The target is the head-tail connector protein from Halomonas.

Target sequence: MLDLEIIKQQCRIEPDESDEDQLLETYSNAARRYVENYTDRSLFETPEAALLSGAESPLVLDDDITTAMLVYIAYRFEDRQGEKPLPPAVNEILWPYRRLGV

Starting antibody Fv, with heavy (HC) and light (LC) chains each numbered sequentially: VH: EVQLQQSGAELVKPGASVKLSCTASGFTFTDYFMHWVKQRPEQGLEWIGRINPEFGATKYDPKFQGKATITADTSSNSAYLQLSSLTSEDTAVYYCSRESDFDFLNYWGQGTLVTVSA VL: DIQMTQSPSSLSASLGGKVTITCKASQDIISLLAWYQHKPGKGPRLLIHYASILQPGIPSRFSGSGSGRDYSFSISNLEPEDIATYYCLQSASGETFGGGTKLEIK

Here is the predicted structure of the unmutated complex.
Amino acid sequence: MLDLEIIKQQCRIEPDESDEDQLLETYSNAARRYVENYTDRSLFETPEAALLSGAESPLVLDDDITTAMLVYIAYRFEDRQGEKPLPPAVNEILWPYRRLGV
Amino acid sequence: EVQLQQSGAELVKPGASVKLSCTASGFTFTDYFMHWVKQRPEQGLEWIGRINPEFGATKYDPKFQGKATITADTSSNSAYLQLSSLTSEDTAVYYCSRESDFDFLNYWGQGTLVTVSA
Amino acid sequence: DIQMTQSPSSLSASLGGKVTITCKASQDIISLLAWYQHKPGKGPRLLIHYASILQPGIPSRFSGSGSGRDYSFSISNLEPEDIATYYCLQSASGETFGGGTKLEIK
Repeated sequence: MLDLEIIKQQCRIEPDESDEDQLLETYSNAARRYVENYTDRSLFETPEAALLSGAESPLVLDDDITTAMLVYIAYRFEDRQGEKPLPPAVNEILWPYRRLGV
Repeated sequence: EVQLQQSGAELVKPGASVKLSCTASGFTFTDYFMHWVKQRPEQGLEWIGRINPEFGATKYDPKFQGKATITADTSSNSAYLQLSSLTSEDTAVYYCSRESDFDFLNYWGQGTLVTVSA
Repeated sequence: DIQMTQSPSSLSASLGGKVTITCKASQDIISLLAWYQHKPGKGPRLLIHYASILQPGIPSRFSGSGSGRDYSFSISNLEPEDIATYYCLQSASGETFGGGTKLEIK
């Protein structure tokens, strides 16, 4: 969903360094799941994909959601065992995107 | 410390309903999904569903649609599992569980035994 | 709905040995898979999350690997405390447990 290059920029990894690529992809997948669970909405990369899905309350990736996901990924990358709580900024960004009225 | 205190064992008749409780402490109740899991004797674990206590939103395994109803009460920091139209197949231990910060089930209650007997 | 096929359903091994348990998903679960230990009278204990990451306090003789649809879990240097039933859990879409593997040590 997110390009690996922007993930590496967030994590301060050189673009040609590939040692952590699989782990970063796993964290990217976890970030998408977190957004979908927190908002109770299905997340899509484009408005076209959202329309074709038939989802009731689709969510289209934008700069805010991207920022929340990158914060999530960078946090997981630095604290792999989860010894510290998730940064509050993740939920603060996602709060307005929640599926209301359910 | 995170604690999930479940209600006591239930002995119920077929066709009745039962409501199990799970009271949380040691964390902000509305920040985490609460899950319910069924464990039948000599059988495996089955995920029933979850609730987001902040919004009341639920998701169920299709096998439990119409059987289980999950609710939460933020004033008492409690999640509930209601099982309807009980049969012998509903005899099981039922666990509540809270997700970790990594979205995996890491904190568990002690379980509640429900016995359905004619 | 995602189906999880866990193999074997039971397993017997010697102290100090090694065992491997597998889970196969009906579709790609993108490494959103956990492994649990379950002993009678207690709630399940999370051992591994994201397919391969050990929980804090879990001995390194436990390990996990895999991607896509195919995942495996191993215990090396088996100890008596490892007698339990082990489960995988997918979290990519809803939650689905594997059927479990009952481990006995002879």

All structures and binding effects here are computational predictions, with no experimental measurements behind them.

## Lysine at HC 50

What's the predicted binding outcome of HC p.Arg50Lys? A large reduction. In CDR-H2, arginine hydrogen bonds to the target's Asn37, whereas the lysine mutant cannot be placed reliably on the target. The charge is unchanged, so arginine's reach and branched tip probably matter.

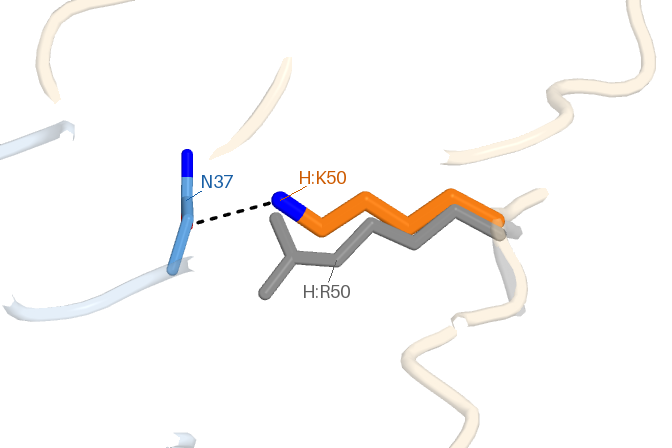
HC p.Arg50Lys beside Asn37, with the old side chain gray, the new one orange and the target blue. In every panel, a dashed line is a polar contact in that particular model; the description keeps to bonds found in a majority of the models.

## Asparagine at HC 101

Does the binder attach better after HC p.Asp101Asn? Yes, it is predicted to, and this mutant becomes the current lead. The CDR-H3 aspartate bonds through its backbone to target Arg76. Asparagine hydrogen bonds to the backbone of target Gly82 and Lys84, plausibly because its amide can donate hydrogen bonds where a carboxylate cannot.

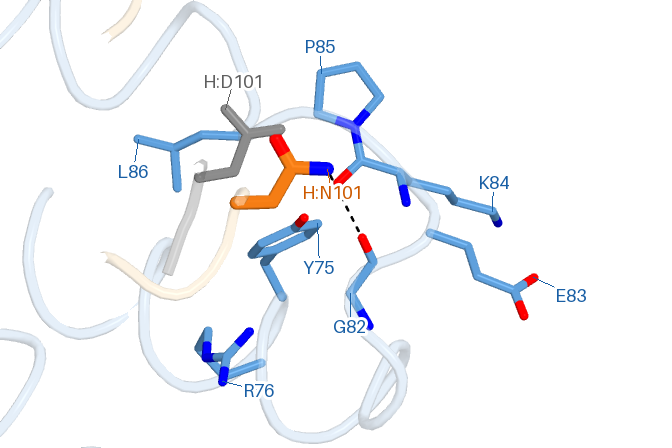
HC p.Asp101Asn near target Arg76, Gly82 and Lys84.

## Serine at HC 52

Would you expect HC p.Asn52Ser to help engagement? No, it should hinder it badly. This CDR-H2 asparagine only grazes target Tyr38, yet serine leaves the binding mode uncertain. So faint a contact doesn't explain the result.

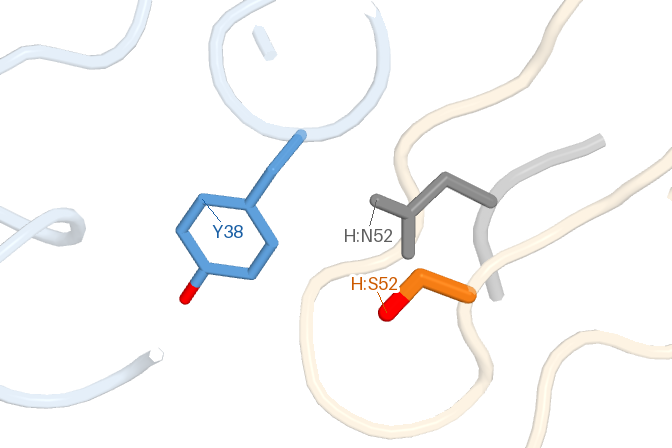
HC p.Asn52Ser beside target Tyr38.

## Tryptophan at LC 50

Would skipping LC p.Tyr50Trp mean missing a better binder? No, predicted binding declines sharply. The CDR-L2 tyrosine rests against target Thr26, Tyr27, Ala30 and Arg76, also hydrogen bonding to that arginine. Tryptophan yields no dependable complex, suggesting that an aromatic ring alone is not enough.

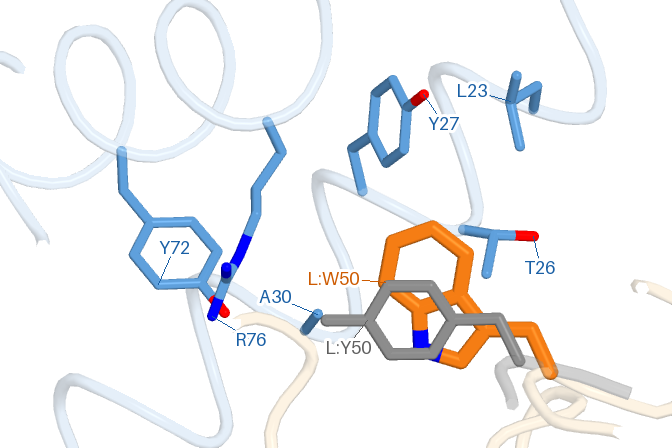
LC p.Tyr50Trp among target Thr26, Tyr27, Ala30 and Arg76.

## HC 55 with HC 101

Does HC p.Phe55Asn + p.Asn101Glu make a weaker binder? Yes, weaker in the prediction. In CDR-H2, position 55 trades a ring against target Arg98 for a glancing touch on Val102. HC Glu101 reaches target Arg76 and Pro85 but lacks the bonds to Gly82 and Lys84. HC Asp103 also loses its salt bridge to target Arg33. Either substitution could be responsible.

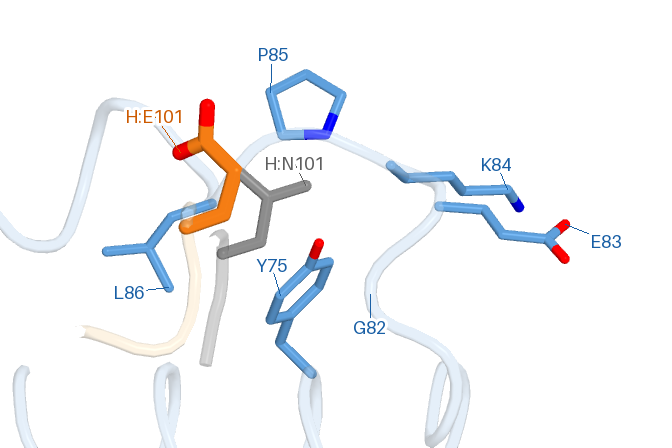
HC p.Asn101Glu near target Gly82, Lys84 and Pro85.

## HC 33 with LC 31

What does the model make of HC p.Phe33Leu + LC p.Ser31Leu? A steep drop in binding. The CDR-H1 phenylalanine sits against target Asn37, while the CDR-L1 serine just brushes Thr26. With both leucines, no convincing arrangement emerges, and their effects can't be separated.

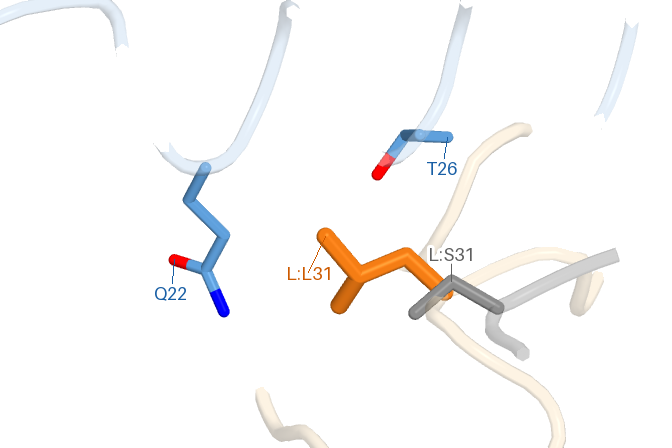
LC p.Ser31Leu near target Gln22 and Thr26.

## Asparagine at LC 50

Is attachment better after LC p.Tyr50Asn? No, it is predicted to be much poorer. Asparagine offers a polar group but no ring to cover target Thr26, Tyr27 and Ala30, and the binder's placement becomes unreliable. Since tryptophan also fares badly, the site seems to favor tyrosine's particular shape and hydroxyl.

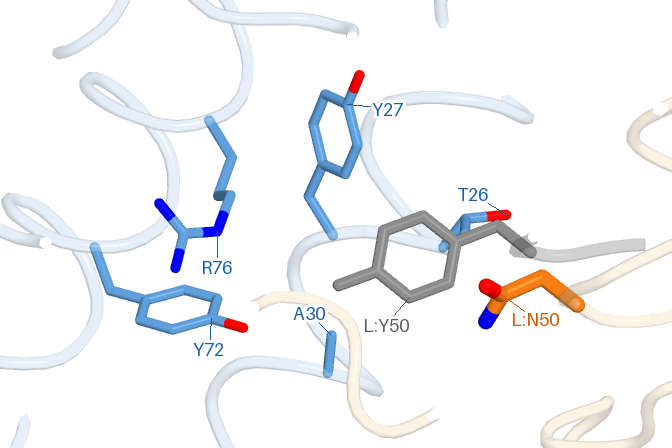
LC p.Tyr50Asn among target Thr26, Tyr27, Ala30 and Arg76.

## HC 103 with LC 49

Should HC p.Asp103Gln + LC p.His49Asp help engagement? No, the pair is expected to hinder it. The CDR-H3 aspartate forms a salt bridge with target Arg33 and a hydrogen bond to Tyr72. Glutamine gives these up for neutral contacts with Ala30, Arg33 and Tyr34. In the LC framework, Asp49 turns histidine's marginal contact with target Arg76 into a salt bridge, yet the combination still falls short.

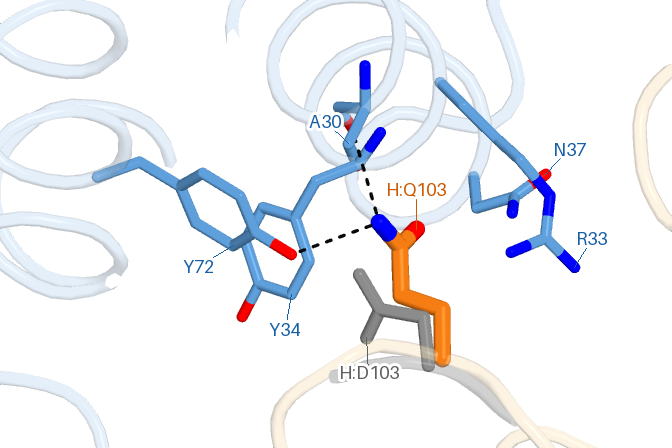
HC p.Asp103Gln near target Ala30, Arg33, Tyr34 and Tyr72.

## Aspartate at HC 102

Would leaving out HC p.Phe102Asp cost us a better binder? No, computed binding falls a long way. This CDR-H3 ring lies against target Arg76, Gln81 and Gly82, and aspartate gives no trustworthy complex. Despite the nearby arginine, the patch appears to prefer a broad nonpolar surface to a small charge.

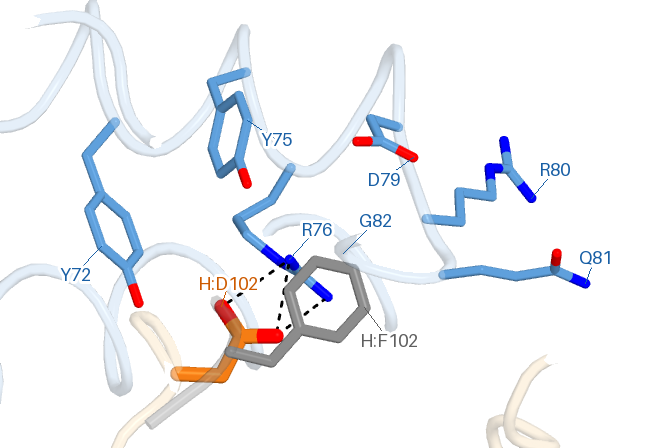
HC p.Phe102Asp near target Arg76, Gln81 and Gly82.

## HC 55 with LC 53

Does HC p.Phe55Tyr + LC p.Ile53Tyr weaken binding? No, predicted binding is much stronger, making this the current lead. HC Tyr55 keeps phenylalanine's contact with target Arg98, adds Trp95 and hydrogen bonds to the Tyr38 backbone, presumably through its hydroxyl. In CDR-L2, Tyr53 settles against target Leu23, which isoleucine only skims. Both look useful, but neither is tested alone.

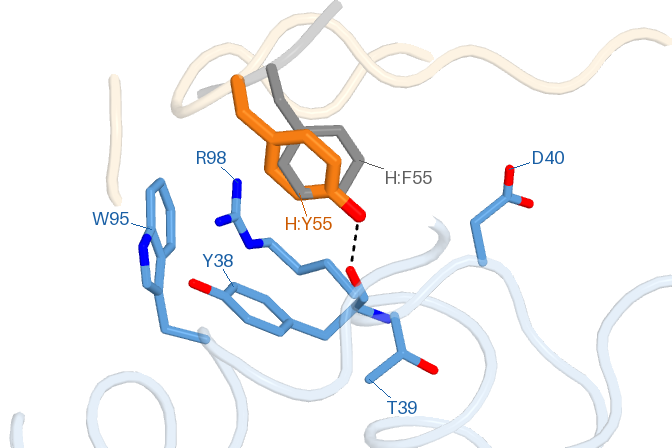
HC p.Phe55Tyr near target Tyr38, Trp95 and Arg98.

## Glycine at HC 54

What's the computed effect of HC p.Glu54Gly? A large reduction in binding. The CDR-H2 glutamate hydrogen bonds to target Tyr38 and leans on both Tyr38 and Trp95. Glycine holds no lasting contact, and neighboring HC Tyr55 loses Trp95 too, so glutamate may help organize this corner.

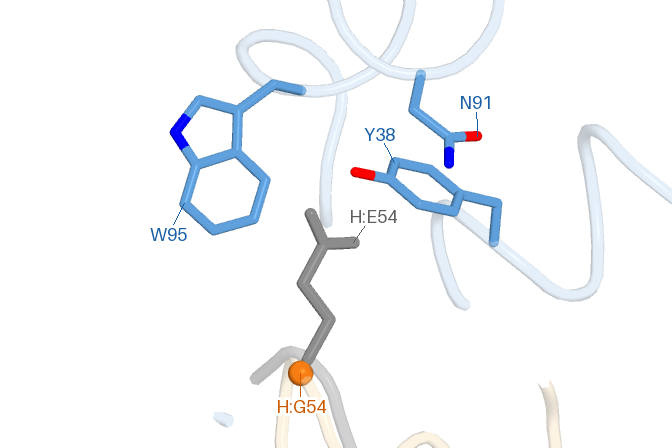
HC p.Glu54Gly near target Tyr38, Asn91 and Trp95.

## Phenylalanine at HC 54

Does the binder hold on better with HC p.Glu54Phe? No, far less well in the model. A ring might seem suited to target Tyr38 and Trp95, but it cannot reproduce glutamate's hydrogen bond, and no clear binding mode results. Bulk apparently is no substitute.

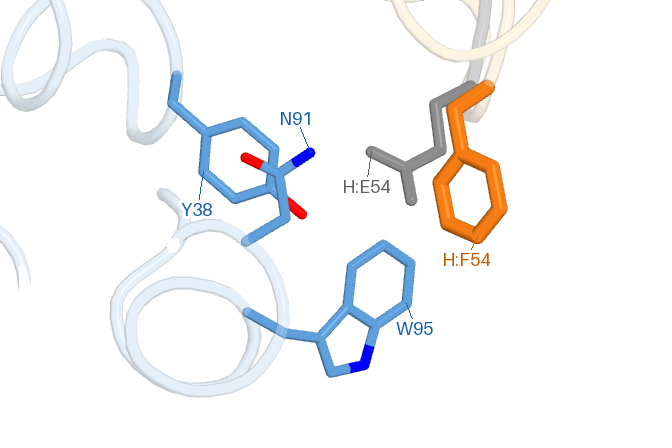
HC p.Glu54Phe near target Tyr38, Asn91 and Trp95.

## HC 101 with LC 91

Would you expect HC p.Asn101Glu + LC p.Ser91Leu to help? No, engagement should suffer. HC Glu101 bonds to the backbone of target Leu86 in place of Gly82 and Lys84. In CDR-L3, leucine keeps serine's backbone bond to target Arg33 and presses against that residue, while LC Leu32 loses its contact there. Both mutants carrying HC Glu101 do worse, though neither isolates it.

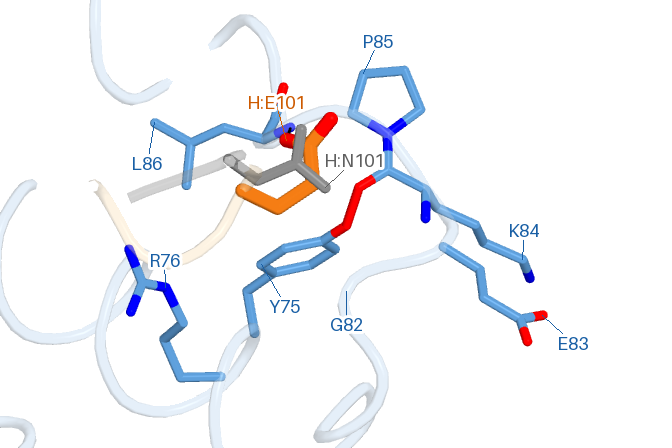
HC p.Asn101Glu near target Gly82, Lys84, Pro85 and Leu86.

## Glutamate at LC 30

Would passing over LC p.Ile30Glu mean missing a better binder? Yes, it is predicted to bind better and becomes the current lead. Both CDR-L1 residues touch target Asn29 and bond to it through their own backbone, while LC Pro56 loses its contact with target Gln81. These contacts don't explain the gain.

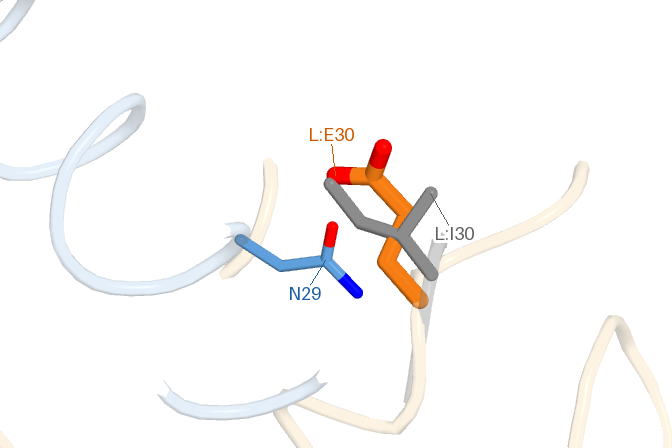
LC p.Ile30Glu beside target Asn29.

## Asparagine at HC 50

Is the HC p.Arg50Asn mutant a weaker binder? Yes, much weaker by prediction. The shorter side chain loses arginine's hold on target Asn37. HC Lys59 picks up a bond to that residue, but HC Asn101 loses its bonds to target Arg76 and Gly82. Alongside the lysine result, this suggests a need for arginine itself.

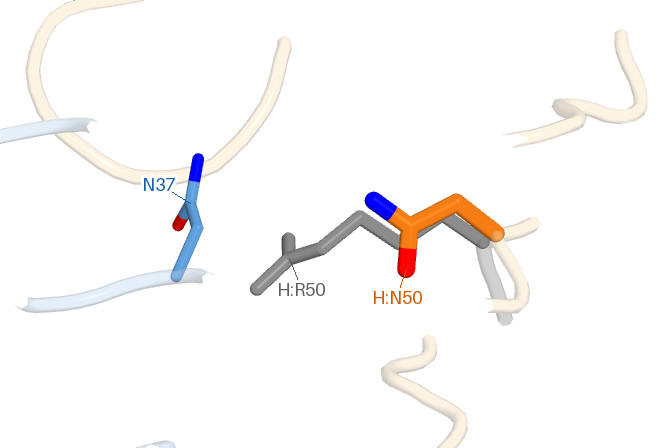
HC p.Arg50Asn beside target Asn37.

## HC 54 with LC 32

What outcome is predicted for HC p.Glu54Asp + LC p.Leu32Asp? A large loss of binding. HC Asp54 retains the bond to target Tyr38 and the Trp95 contact, but no longer nestles against Tyr38. In CDR-L1, Asp32 gains a salt bridge to target Arg33 while giving up leucine's contacts with Asn29 and Ala30. The binder shifts, and the salt bridges rearrange: HC Asp103 gains one to Arg33 and HC Glu99 loses its own. Neither substitution can be blamed alone.

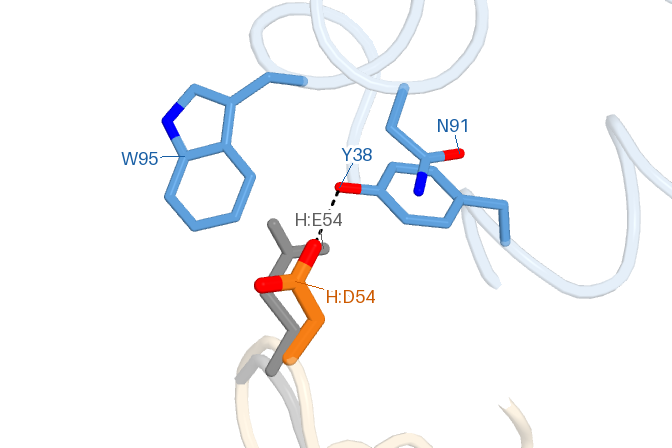
HC p.Glu54Asp near target Tyr38, Asn91 and Trp95.

## Glycine at HC 54, with LC Glu30

Does HC p.Glu54Gly improve attachment now that the current lead carries LC Glu30? No, the binder is predicted to attach less well. The drop is milder than before, but glycine again forfeits glutamate's contacts with target Tyr38 and Trp95.

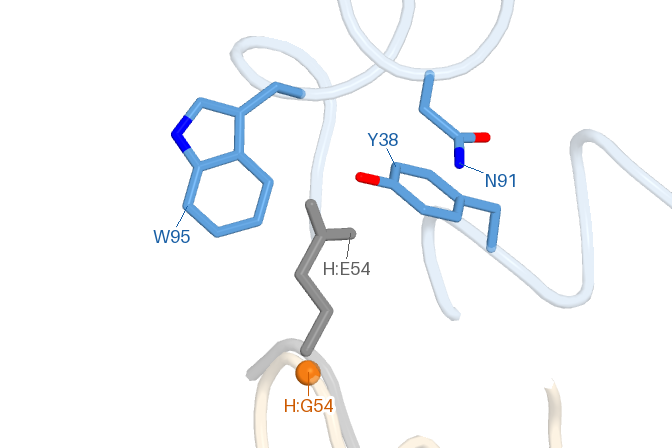
HC p.Glu54Gly near target Tyr38, Asn91 and Trp95.

## What this target wants

The best design carries HC p.Phe55Tyr + p.Asp101Asn and LC p.Ile30Glu + p.Ile53Tyr. It is predicted to bind far better than the starting antibody, with a confidently modelled interface.

Final sequence: VH: EVQLQQSGAELVKPGASVKLSCTASGFTFTDYFMHWVKQRPEQGLEWIGRINPEYGATKYDPKFQGKATITADTSSNSAYLQLSSLTSEDTAVYYCSRESNFDFLNYWGQGTLVTVSA VL: DIQMTQSPSSLSASLGGKVTITCKASQDIESLLAWYQHKPGKGPRLLIHYASYLQPGIPSRFSGSGSGRDYSFSISNLEPEDIATYYCLQSASGETFGGGTKLEIK

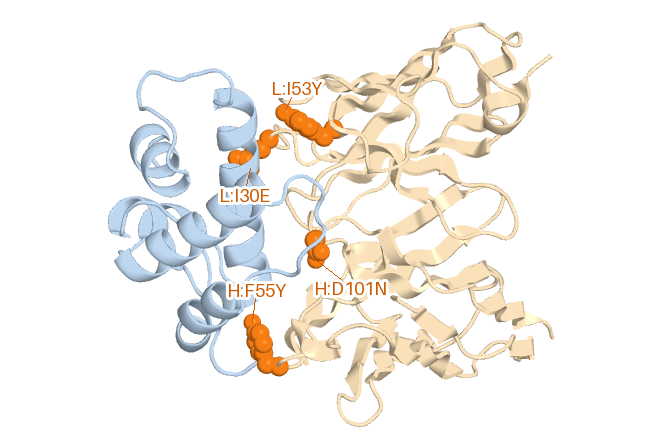
The final complex, with the target pale blue, the binder pale orange and the substituted side chains as orange spheres.

Around the target's Arg33, the predictions favor salt bridges from HC Glu99 and LC Glu95, with LC Leu32 and Ser91 alongside. Nearby, HC Asp103 bonds to target Tyr72 and, in the final model, pairs with Arg76. Target Asn37 is best met by HC Arg50, with HC Phe33 against it.

At target Tyr38 and Trp95, they favor glutamate at HC 54 beside tyrosine at HC 55. The target loop from Arg80 to Lys84 suits a neutral amide at HC 101 and an aromatic ring at HC 102. Along the target helix from Leu23 to Ala30, the preferred residues are tyrosine at LC 50 and glutamate at LC 30, with tyrosine at LC 53 supported only as part of a pair.

The predictions argue against stripping the side chain from HC 54, replacing interface rings with small polar residues, or assuming that a new salt bridge guarantees a gain. Even conservative swaps at HC Arg50, HC Asn52 and LC Tyr50 are computed to be costly.